The target is a helix-turn-helix protein from Pseudonocardiaceae.

Target sequence: MSQNLDEFAGNSAADADQARIDAEDCGRLIEVARTEKGWSRTHLAETAGVPETEVIAFEEGRTSPVEPMLSTLLQAMGHI

Starting antibody, heavy and light variable domains, each numbered sequentially along its own chain: VH: EVQLQQSGPELEKPGASVKISCKASGYTFTNYAMNWVKQSNGKSLEWIGNIDPGTGSTSYNQKFKGRATLTVDKSSSTAYMQLKSLTSEDSAVYYCARDGGLLNYLVYWGQGTTLTVSS VL: DIQMTQSPASLSASVGETVTITCRASKNIIFLLAWYQQKQGKSPQLLVYNANKLEEGVPSRFSGSGSGTQFSLKINSLQPEDFGSYYCQHYLTPPYTFGGGTKLEIK

In silico complex, binder last:
């Protein structure tokens, strides 16, 4: 948990704040999209071909939401 | 304070080209995509495209592909939109707008550049 | 392309009233929708992003709601400075299209 906060506290305070907001927003995006379909985190992980621990961390906003992870998860659910 | 300062009004003839600039300040230029939006008749808004200033990667609305070119000059933190083969349909106000980083909502907008295309 | 249908096209209301503007997406955009305000002669300004998050500095009388394909912007207790045009925009996949706009006039 604290390592993720340190990761987002990068080179400037404004950029670090935006990175944290992005991580939280993208995590919420995936959670909402997944629960709308009635999918478990396990089902999303299997369909997307990624570890369930990565889906959990992404949805909780604990990792950087860089591509291709965001697109991969949305594509697995058929949203893009 | 984030600011996007656009170049001044343009008057052109059909068939010409125009290049509009957008100078950014108050943030790390390469961390956010720059978007361009056309406003016709003071009403309709159309997304033209965007550019990632860090990589130079672009995405274009199909309606403008082949006529619009988006570029950046990282050393001056300036984005450019070139529009060629102008017609009267291109008469509009053009905005640059910076997105939110990863998600593409438009947070800060330039003041707009009026383009008039007439014979 | 995802089409954004915005209604009404124009709206008149008195100071102190509550108004609601709606936006419908032709495809599920989850919550990837923003609302912008454009006052006469000015650039658009972000009001709401991700359907229901208020941008910094936006008065709390503005609120956004919705998900999927149906979205609304609500303005409580209208003030004279609220008249102008309002636009929705999606940002799921390019092109990031706008609604046709709503002109809000004060009676």
């Amino acid at each position: 948990m604290s390592q993720n906060l340190d990761e987002f506290a990068g080179n400037s305070a404004a950029d670090a704040d935006q990175a944290r907001i992005d991580a939280e927003d993208c995590g919420r995006l995936i959670e909402v999209a997944r629960t709308e379909k009635g999918w478990s985190r396990t089902h999303l992980a299997e369909t997307a071909g990624v570890p369930e621990t990565e889906v959990i961390a992404f949805e909780e906003g604990r990792t950087s939401p860089v591509e291709p992870m965001l697109s991969t998860l949305l594509q697995a659910m058929g949203h893009i | 304070e984030v600011q996007l300062q656009q170049s001044g009004p343009e008057l052109e003839k059909p068939g010409a080209s125009v290049k509009i600039s957008c100078k950014a300040s108050g943030y790390t230029f390469t961390n956010y995509a720059m978007n361009w939006v056309k406003q016709s008749n003071g009403k309709s808004l159309e997304w033209i495209g965007n550019i990632d200033p860090g990589t130079g990667s672009t995405s274009y609305n199909q309606k403008f592909k082949g006529r619009a070119t988006l570029t950046v000059d990282k050393s001056s933190s300036t984005a450019y939109m070139q529009l060629k083969s102008l017609t009267s349909e291109d008469s509009a106000v053009y905005y640059c707008a910076r997105d939110g980083g990863l998600l593409n909502y438009l947070v800060y907008w330039g003041q707009g550049t009026t383009l008039t295309v007439s014979s | 392309d995802i089409q954004m249908t915005q209604s009404p096209a124009s709206l008149s209301a008195s100071v102190g009233e509550t108004v609601t503007i709606t936006c419908r997406a032709s495809k599920n955009i989850i919550f990837l929708l923003a609302w912008y305000q454009q006052k006469q002669g000015k650039s658009p300004q972000l009001l709401v992003y991700n359907a229901n998050k208020l941008e910094e500095g936006v008065p709390s009388r503005f609120s956004g709601s919705g998900s999927g394909t149906q979205f609304s912007l609500k303005i409580n207790s209208l003030q004279p400075e609220d008249f102008g045009s309002y636009y929705c925009q999606h940002y799921l996949t390019p092109p990031y299209t706008f609604g046709g706009g709503t002109k809000l006039e004060i009676k």

Every structure, contact and binding effect described here is computed, and none has been measured.

The first variant carries one mutation, light L92W, in CDR-L3. In the parent sequence, L92 packs against target I80. The variant is expected to be a much weaker binder, and the parent stays. The model finds no placement it trusts, so the contacts of W92 cannot be read. A likely reason is size: tryptophan is much bulkier than leucine and may not fit the space beside I80.

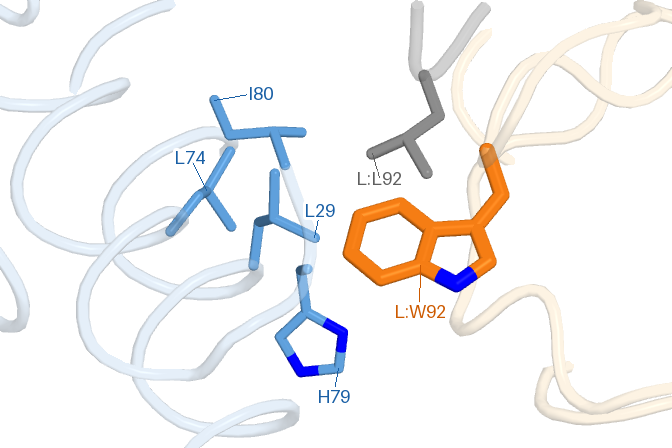
With the old side chain in gray, the new one in orange and the target in blue, light L92W is shown near target L29, L74, H79 and I80. These views use one predicted model apiece and draw its polar contacts as dashes; the description keeps to bonds found in a majority of the models.

Next comes heavy Y105V/light N50D/light K53R. Heavy Y105, in CDR-H3, only grazes target Q18 and D25. In CDR-L2, light N50 hydrogen-bonds to target D25, while light K53 sits near target R28, positive beside positive. This variant underperforms its parent in silico and is set aside. R53 gains a salt bridge with D25 but still crowds R28, V105 touches nothing steadily, and D50 now faces D25. Two negative charges side by side probably repel, though the three mutations cannot be separated.

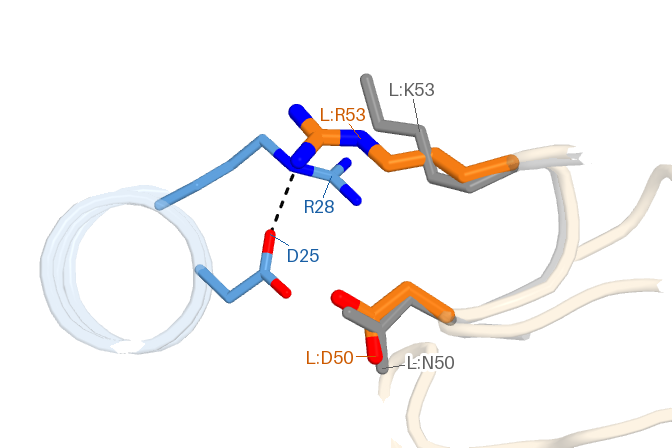
Light N50D and K53R are drawn with target D25 and R28.

Heavy L102D/light N28F changes one residue in CDR-H3 and one in CDR-L1. Heavy L102 packs on target D22, C26 and P65, and its backbone hydrogen-bonds to D22. Light N28 hydrogen-bonds to target E36. The prediction is a much weaker binder, with no interface clear enough to interpret, so the parent is unchanged. The new aspartate would bring a negative charge close to D22, and phenylalanine cannot replace asparagine's side-chain hydrogen bond. Either could contribute; the pair does not say which matters more.

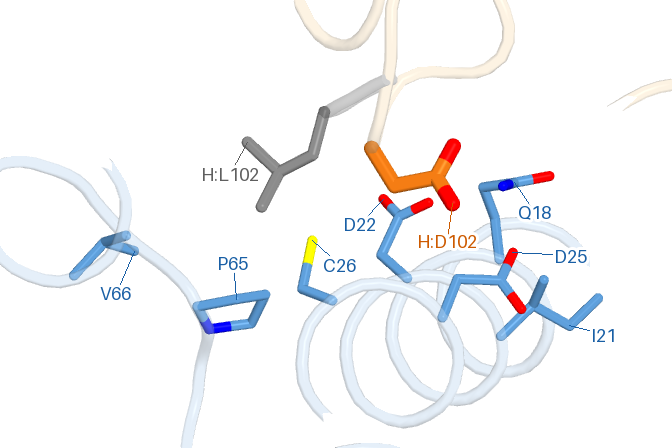
Heavy L102D, laid onto the earlier design's pose, appears among target Q18, I21, D22, D25, C26, P65 and V66.

Light L32G/light K53L follows. L32, in CDR-L1, packs on target L29, and K53 is again the lysine close to target R28. Far from matching its parent, this variant is expected to bind much more weakly, and it is not kept. The model gives no reliable pose. Glycine has no side chain to cover L29, which may account for some of the loss, but the contribution of K53L is unknown.

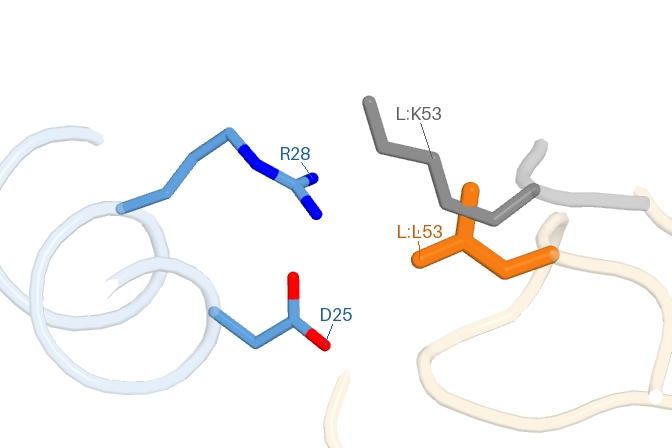
Light K53L is shown with target D25 and R28.

Light I30Y/light L92F alters two nonpolar residues. I30, in CDR-L1, packs on target L29, V32, A33 and H79; L92 covers I80. The variant is expected to be a weaker binder, so the parent remains. Y30 keeps all its earlier neighbors and adds packing and a hydrogen bond to E36, but F92 now rests on H79 instead of I80. The antibody also shifts: heavy T28, N31 and Y32 give up their hydrogen bonds to target D15, while T28 and Y32 bond to N11 and Y32 packs on F8. The lost I80 contact may matter, but the shift blurs the cause.

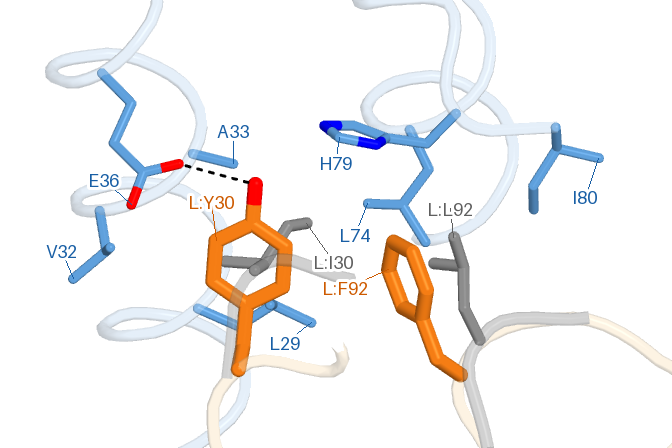
Light I30Y and L92F are drawn with target L29, V32, A33, E36, L74, H79 and I80.

Heavy S57I/heavy L103F/light Y96F touches CDR-H2, CDR-H3 and CDR-L3. Only L103 has a steady contact in the parent, packing on target C26. This variant outperforms its parent in silico, and all three mutations are carried forward. F103 packs on both C26 and L29, consistent with a larger aromatic side chain covering more nonpolar surface. I57 and F96 still touch nothing steadily, and light N28 now also packs on H79. The three hydrogen bonds to D15 disappear, so the predicted gain does not depend on them. Which mutation earns it remains open.

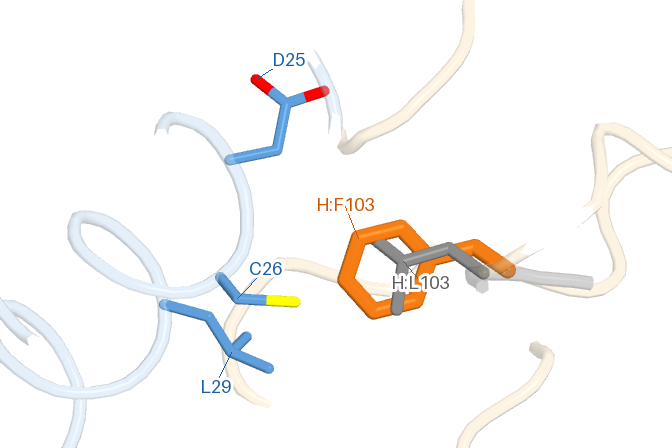
Heavy L103F is shown beside target D25, C26 and L29.

On this new parent, heavy N31K/light I30Y/light F31W is tried. Heavy N31, in CDR-H1, now only brushes target D15. Light I30 packs on L29, V32, A33 and H79, and its neighbor F31 on R28, L29 and V32. The expected result is a much weaker binder, and the parent holds. No trustworthy pose emerges, so any attraction between K31 and D15 cannot be confirmed. Two larger aromatic side chains in CDR-L1 may be too bulky for this surface, but the mutations were not tested apart.

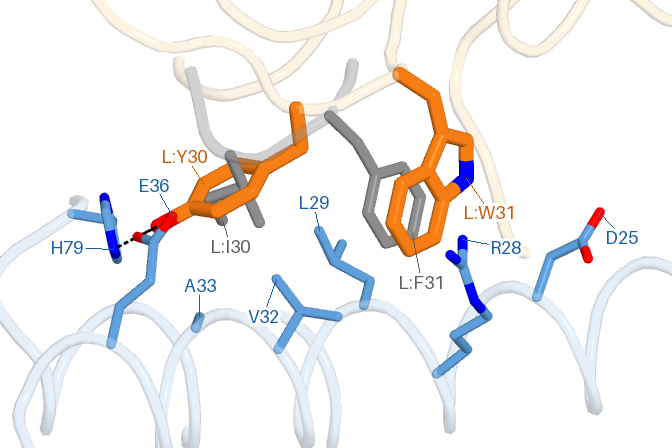
Light I30Y and F31W are drawn with target D25, R28, L29, V32, A33, E36 and H79.

Light I30G tests that position alone, replacing the isoleucine that packs on target L29, V32, A33 and H79. In silico, the variant falls far below its parent and is dropped. The model no longer commits to a pose. Glycine removes the whole nonpolar side chain, so the probable cost is lost burial against these residues.

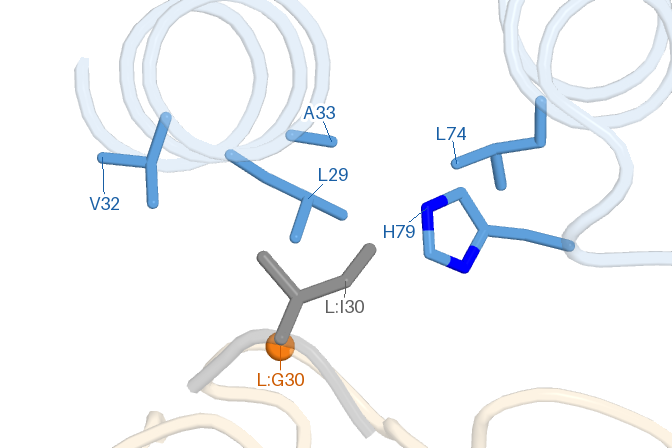
Light I30G is shown with target L29, V32, A33, L74 and H79.

Heavy N31E is another single mutation, at the CDR-H1 residue that only brushes target D15. Its predicted binding is about level with the parent, which is retained. E31 sits close to D15, negative near negative. That would normally be unfavorable, so the flat result suggests that this contact carries little weight.

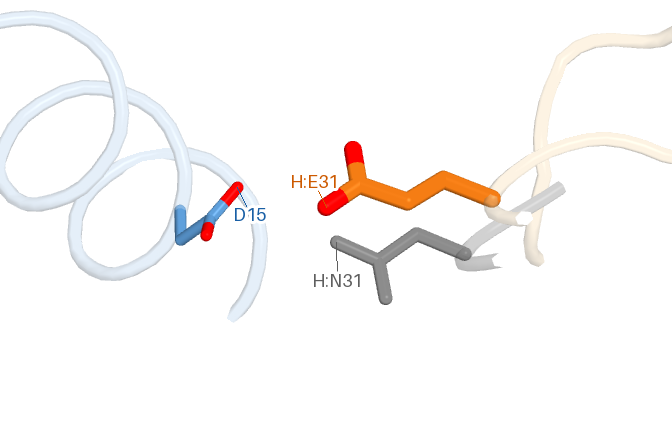
Heavy N31E is drawn beside target D15.

Heavy L102V makes a small change in CDR-H3, where L102 packs on target D22, C26 and V66. The variant is expected to be a stronger binder, and V102 joins the parent. Valine still packs on D22 and V66 but lets go of C26, while light K53 gains a salt bridge with D25. The smaller side chain may simply fit better here; the contacts alone do not settle it.

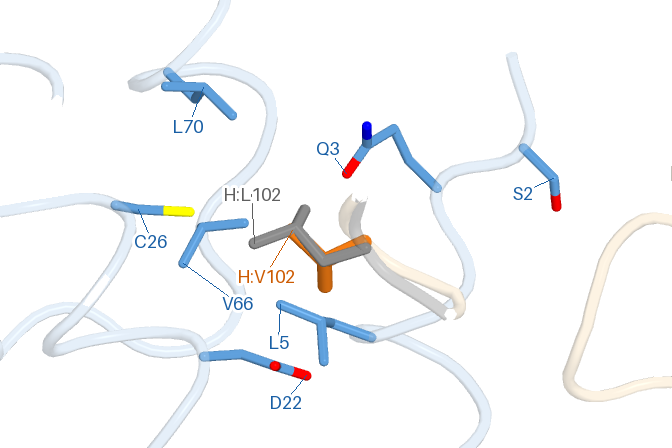
Heavy L102V is shown among target S2, Q3, L5, D22, C26, V66 and L70.

Heavy N31D returns to CDR-H1, where N31 now has no steady contact with the target. The prediction barely moves, and the parent stays in place. D31 touches nothing steadily either. The pose shifts, and light K27 loses its side-chain hydrogen bond to the backbone of target H79. With no firm contact at position 31 before or after, a near-neutral result is unsurprising.

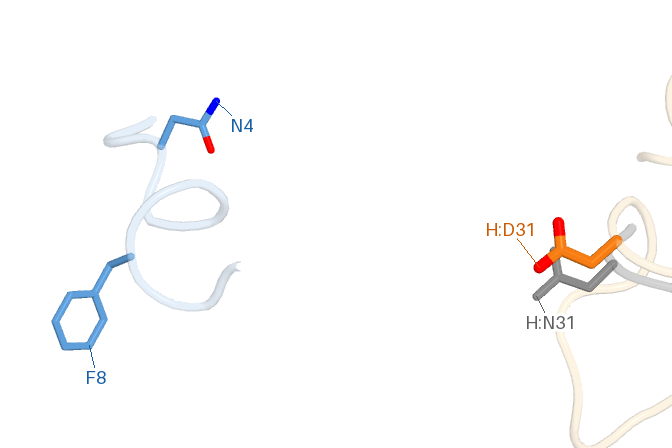
Heavy N31D is drawn with target N4 and F8.

Heavy V102K puts a long, charged side chain where valine packs on target D22 and V66. This variant is expected to be a weaker binder and is not carried forward. On paper K102 gains contacts: it packs on D22, C26 and P65, hydrogen-bonds to the backbone of P65 and forms a salt bridge with E67. It gives up V66, however. Perhaps the cost of drawing a charge out of water outweighs these gains.

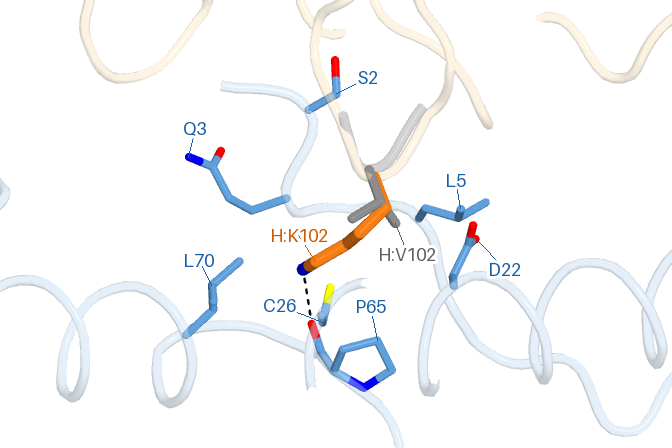
Heavy V102K is shown with target S2, Q3, L5, D22, C26, P65 and L70.

Heavy G100K/light F31L pairs a CDR-H3 mutation with one in CDR-L1. Heavy G100 has no steady contact in the parent, while light F31 packs on target R28, L29 and V32. The pair outperforms its parent in silico, and both mutations are kept. K100 hydrogen-bonds to Q18 and forms a salt bridge with D22, a natural match of opposite charges. L31 keeps L29 and V32 but leaves R28. The pose shifts and light K27 again loses its bond to H79. Credit for the predicted gain must be shared.

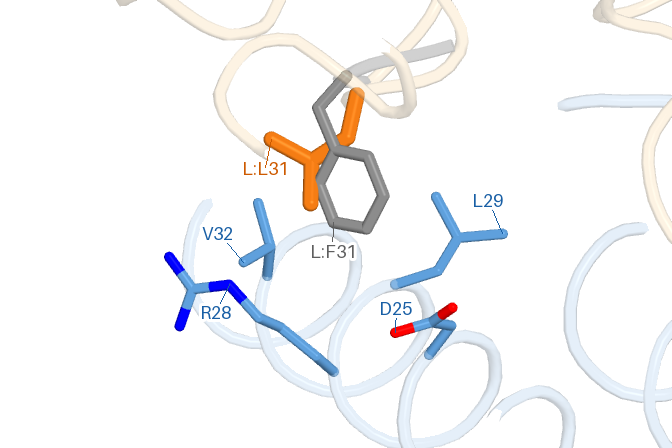
Light F31L is drawn beside target D25, R28, L29 and V32.

Heavy Y32N/light N50Q/light L92F spans CDR-H1, CDR-L2 and CDR-L3. Heavy Y32 has no steady contact, light N50 only skims target D25, and light L92 packs on I80. The variant is expected to be a much weaker binder, leaving the parent as it was. Yet Q50 hydrogen-bonds to the backbone of D25 and packs on D25 and R28, F92 reaches H79 and I80, and light L31 also meets R28. In the shifted pose heavy V102 loses V66, but the contacts do not explain so large a drop.

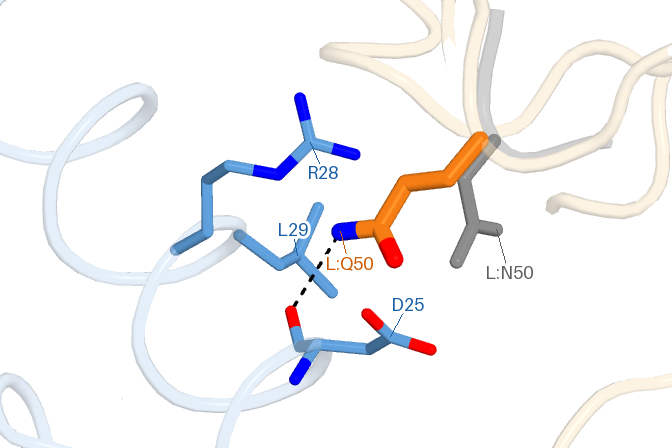
Light N50Q is shown with target D25, R28 and L29.

Heavy F103T replaces the CDR-H3 phenylalanine that packs on target D25 and C26. It underperforms by a wide margin in silico, and F103 remains. T103 makes no steady contact, and neighboring V102 loses V66. Threonine is smaller and more polar, so it probably cannot supply the nonpolar cover that phenylalanine gives.

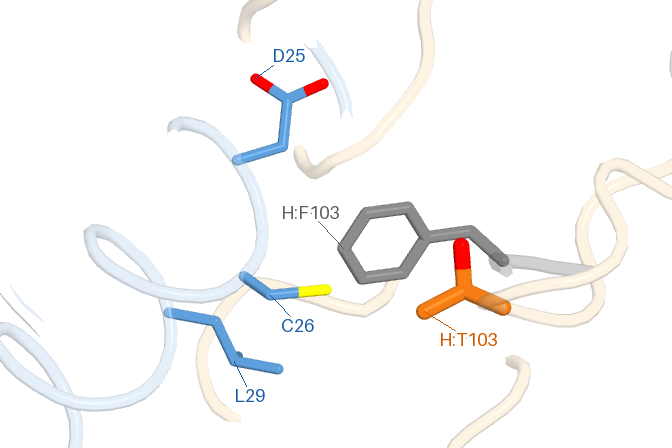
Heavy F103T is drawn among target D25, C26 and L29.

Heavy V102R places arginine where valine packs on target D22 and V66. The predicted binding drops sharply, and the parent is kept. R102 holds both neighbors, adds C26 and forms a salt bridge with E67. Light S67 and the backbone of light G68 also gain hydrogen bonds to E36. The contact list therefore looks richer, not poorer; as with lysine, the cost of burying charge may be the hidden penalty.

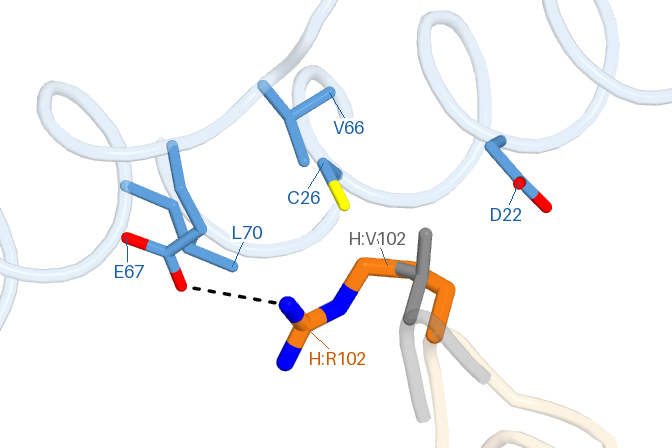
Heavy V102R is shown with target D22, C26, V66, E67 and L70.

Heavy Y108I/light L31D combines a CDR-H3 residue that has no steady contact with the CDR-L1 leucine that packs on target L29 and V32. The variant is expected to be a much weaker binder and is not adopted. I108 still touches nothing steadily, the pose shifts, and D31 merely skims L29 and V32. A charged side chain is a poor partner for these nonpolar residues, although Y108I may also contribute.

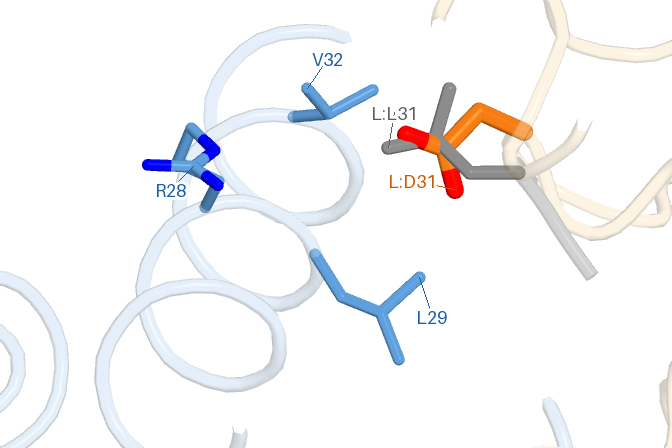
Light L31D is drawn with target R28, L29 and V32.

Heavy Y32W/heavy Y108S/light T93R includes two heavy-chain residues without steady contacts and light T93, in CDR-L3, which packs on target I80. Again the variant is far weaker by prediction, and the parent stands. W32 only grazes F8 and Q18, and S108 touches nothing steadily. R93 trades its I80 packing for a hydrogen bond to the backbone of H79. The pose shifts and heavy K100 loses its salt bridge with D22, a plausible part of the loss, but no single mutation can be blamed.

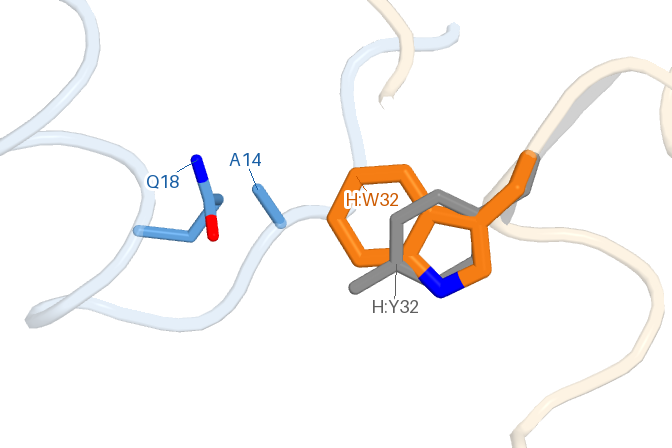
Heavy Y32W is shown near target A14 and Q18, with the old binder laid onto the new pose.

The best design is therefore the parent that carries heavy S57I, L103F, L102V and G100K with light Y96F and F31L. It is predicted to be a far stronger binder than the starting antibody.

Final sequence: VH: EVQLQQSGPELEKPGASVKISCKASGYTFTNYAMNWVKQSNGKSLEWIGNIDPGTGITSYNQKFKGRATLTVDKSSSTAYMQLKSLTSEDSAVYYCARDKGVFNYLVYWGQGTTLTVSS VL: DIQMTQSPASLSASVGETVTITCRASKNIILLLAWYQQKQGKSPQLLVYNANKLEEGVPSRFSGSGSGTQFSLKINSLQPEDFGSYYCQHYLTPPFTFGGGTKLEIK

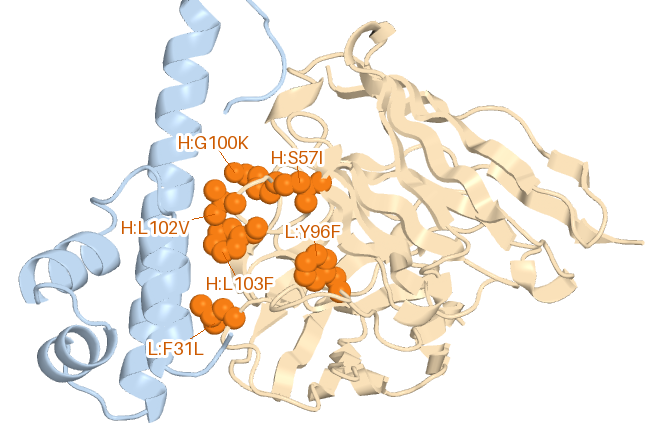
The whole final complex has the target in pale blue, the binder in pale orange and the side chains that differ from the start as orange spheres.

Most of what this target wants, the predictions suggest, is a compact nonpolar surface from the light chain. Light I30, L31 and L32 cover target L29, with I30 and L31 also reaching V32, and I30 touching A33 and H79. The clearest evidence is at position 30, where glycine alone is predicted to be ruinous; tyrosine there appears only in losing combinations. Position 31 seems to favor leucine over aspartate or tryptophan, though always alongside other changes. Light L92 and T93 cover I80. Tryptophan at 92 fails alone in silico, while phenylalanine at 92 and arginine at 93 fail only in company.

On the heavy chain, the predictions favor a large nonpolar side chain at 103, where threonine alone does badly, and a small nonpolar one at 102. Valine beats leucine there, and lysine and arginine lose despite their salt bridges, so added contacts are no guarantee of stronger predicted binding. Lysine at 100 suits target Q18 and D22, with its credit shared with light L31. Light N28 is worth keeping for its hydrogen bond to E36, though its only replacement was tested with another change. Negative charge near D22 or D25 looks risky, but that too rests on combined mutations. Heavy 31 matters little: glutamate and aspartate both leave the prediction almost unchanged.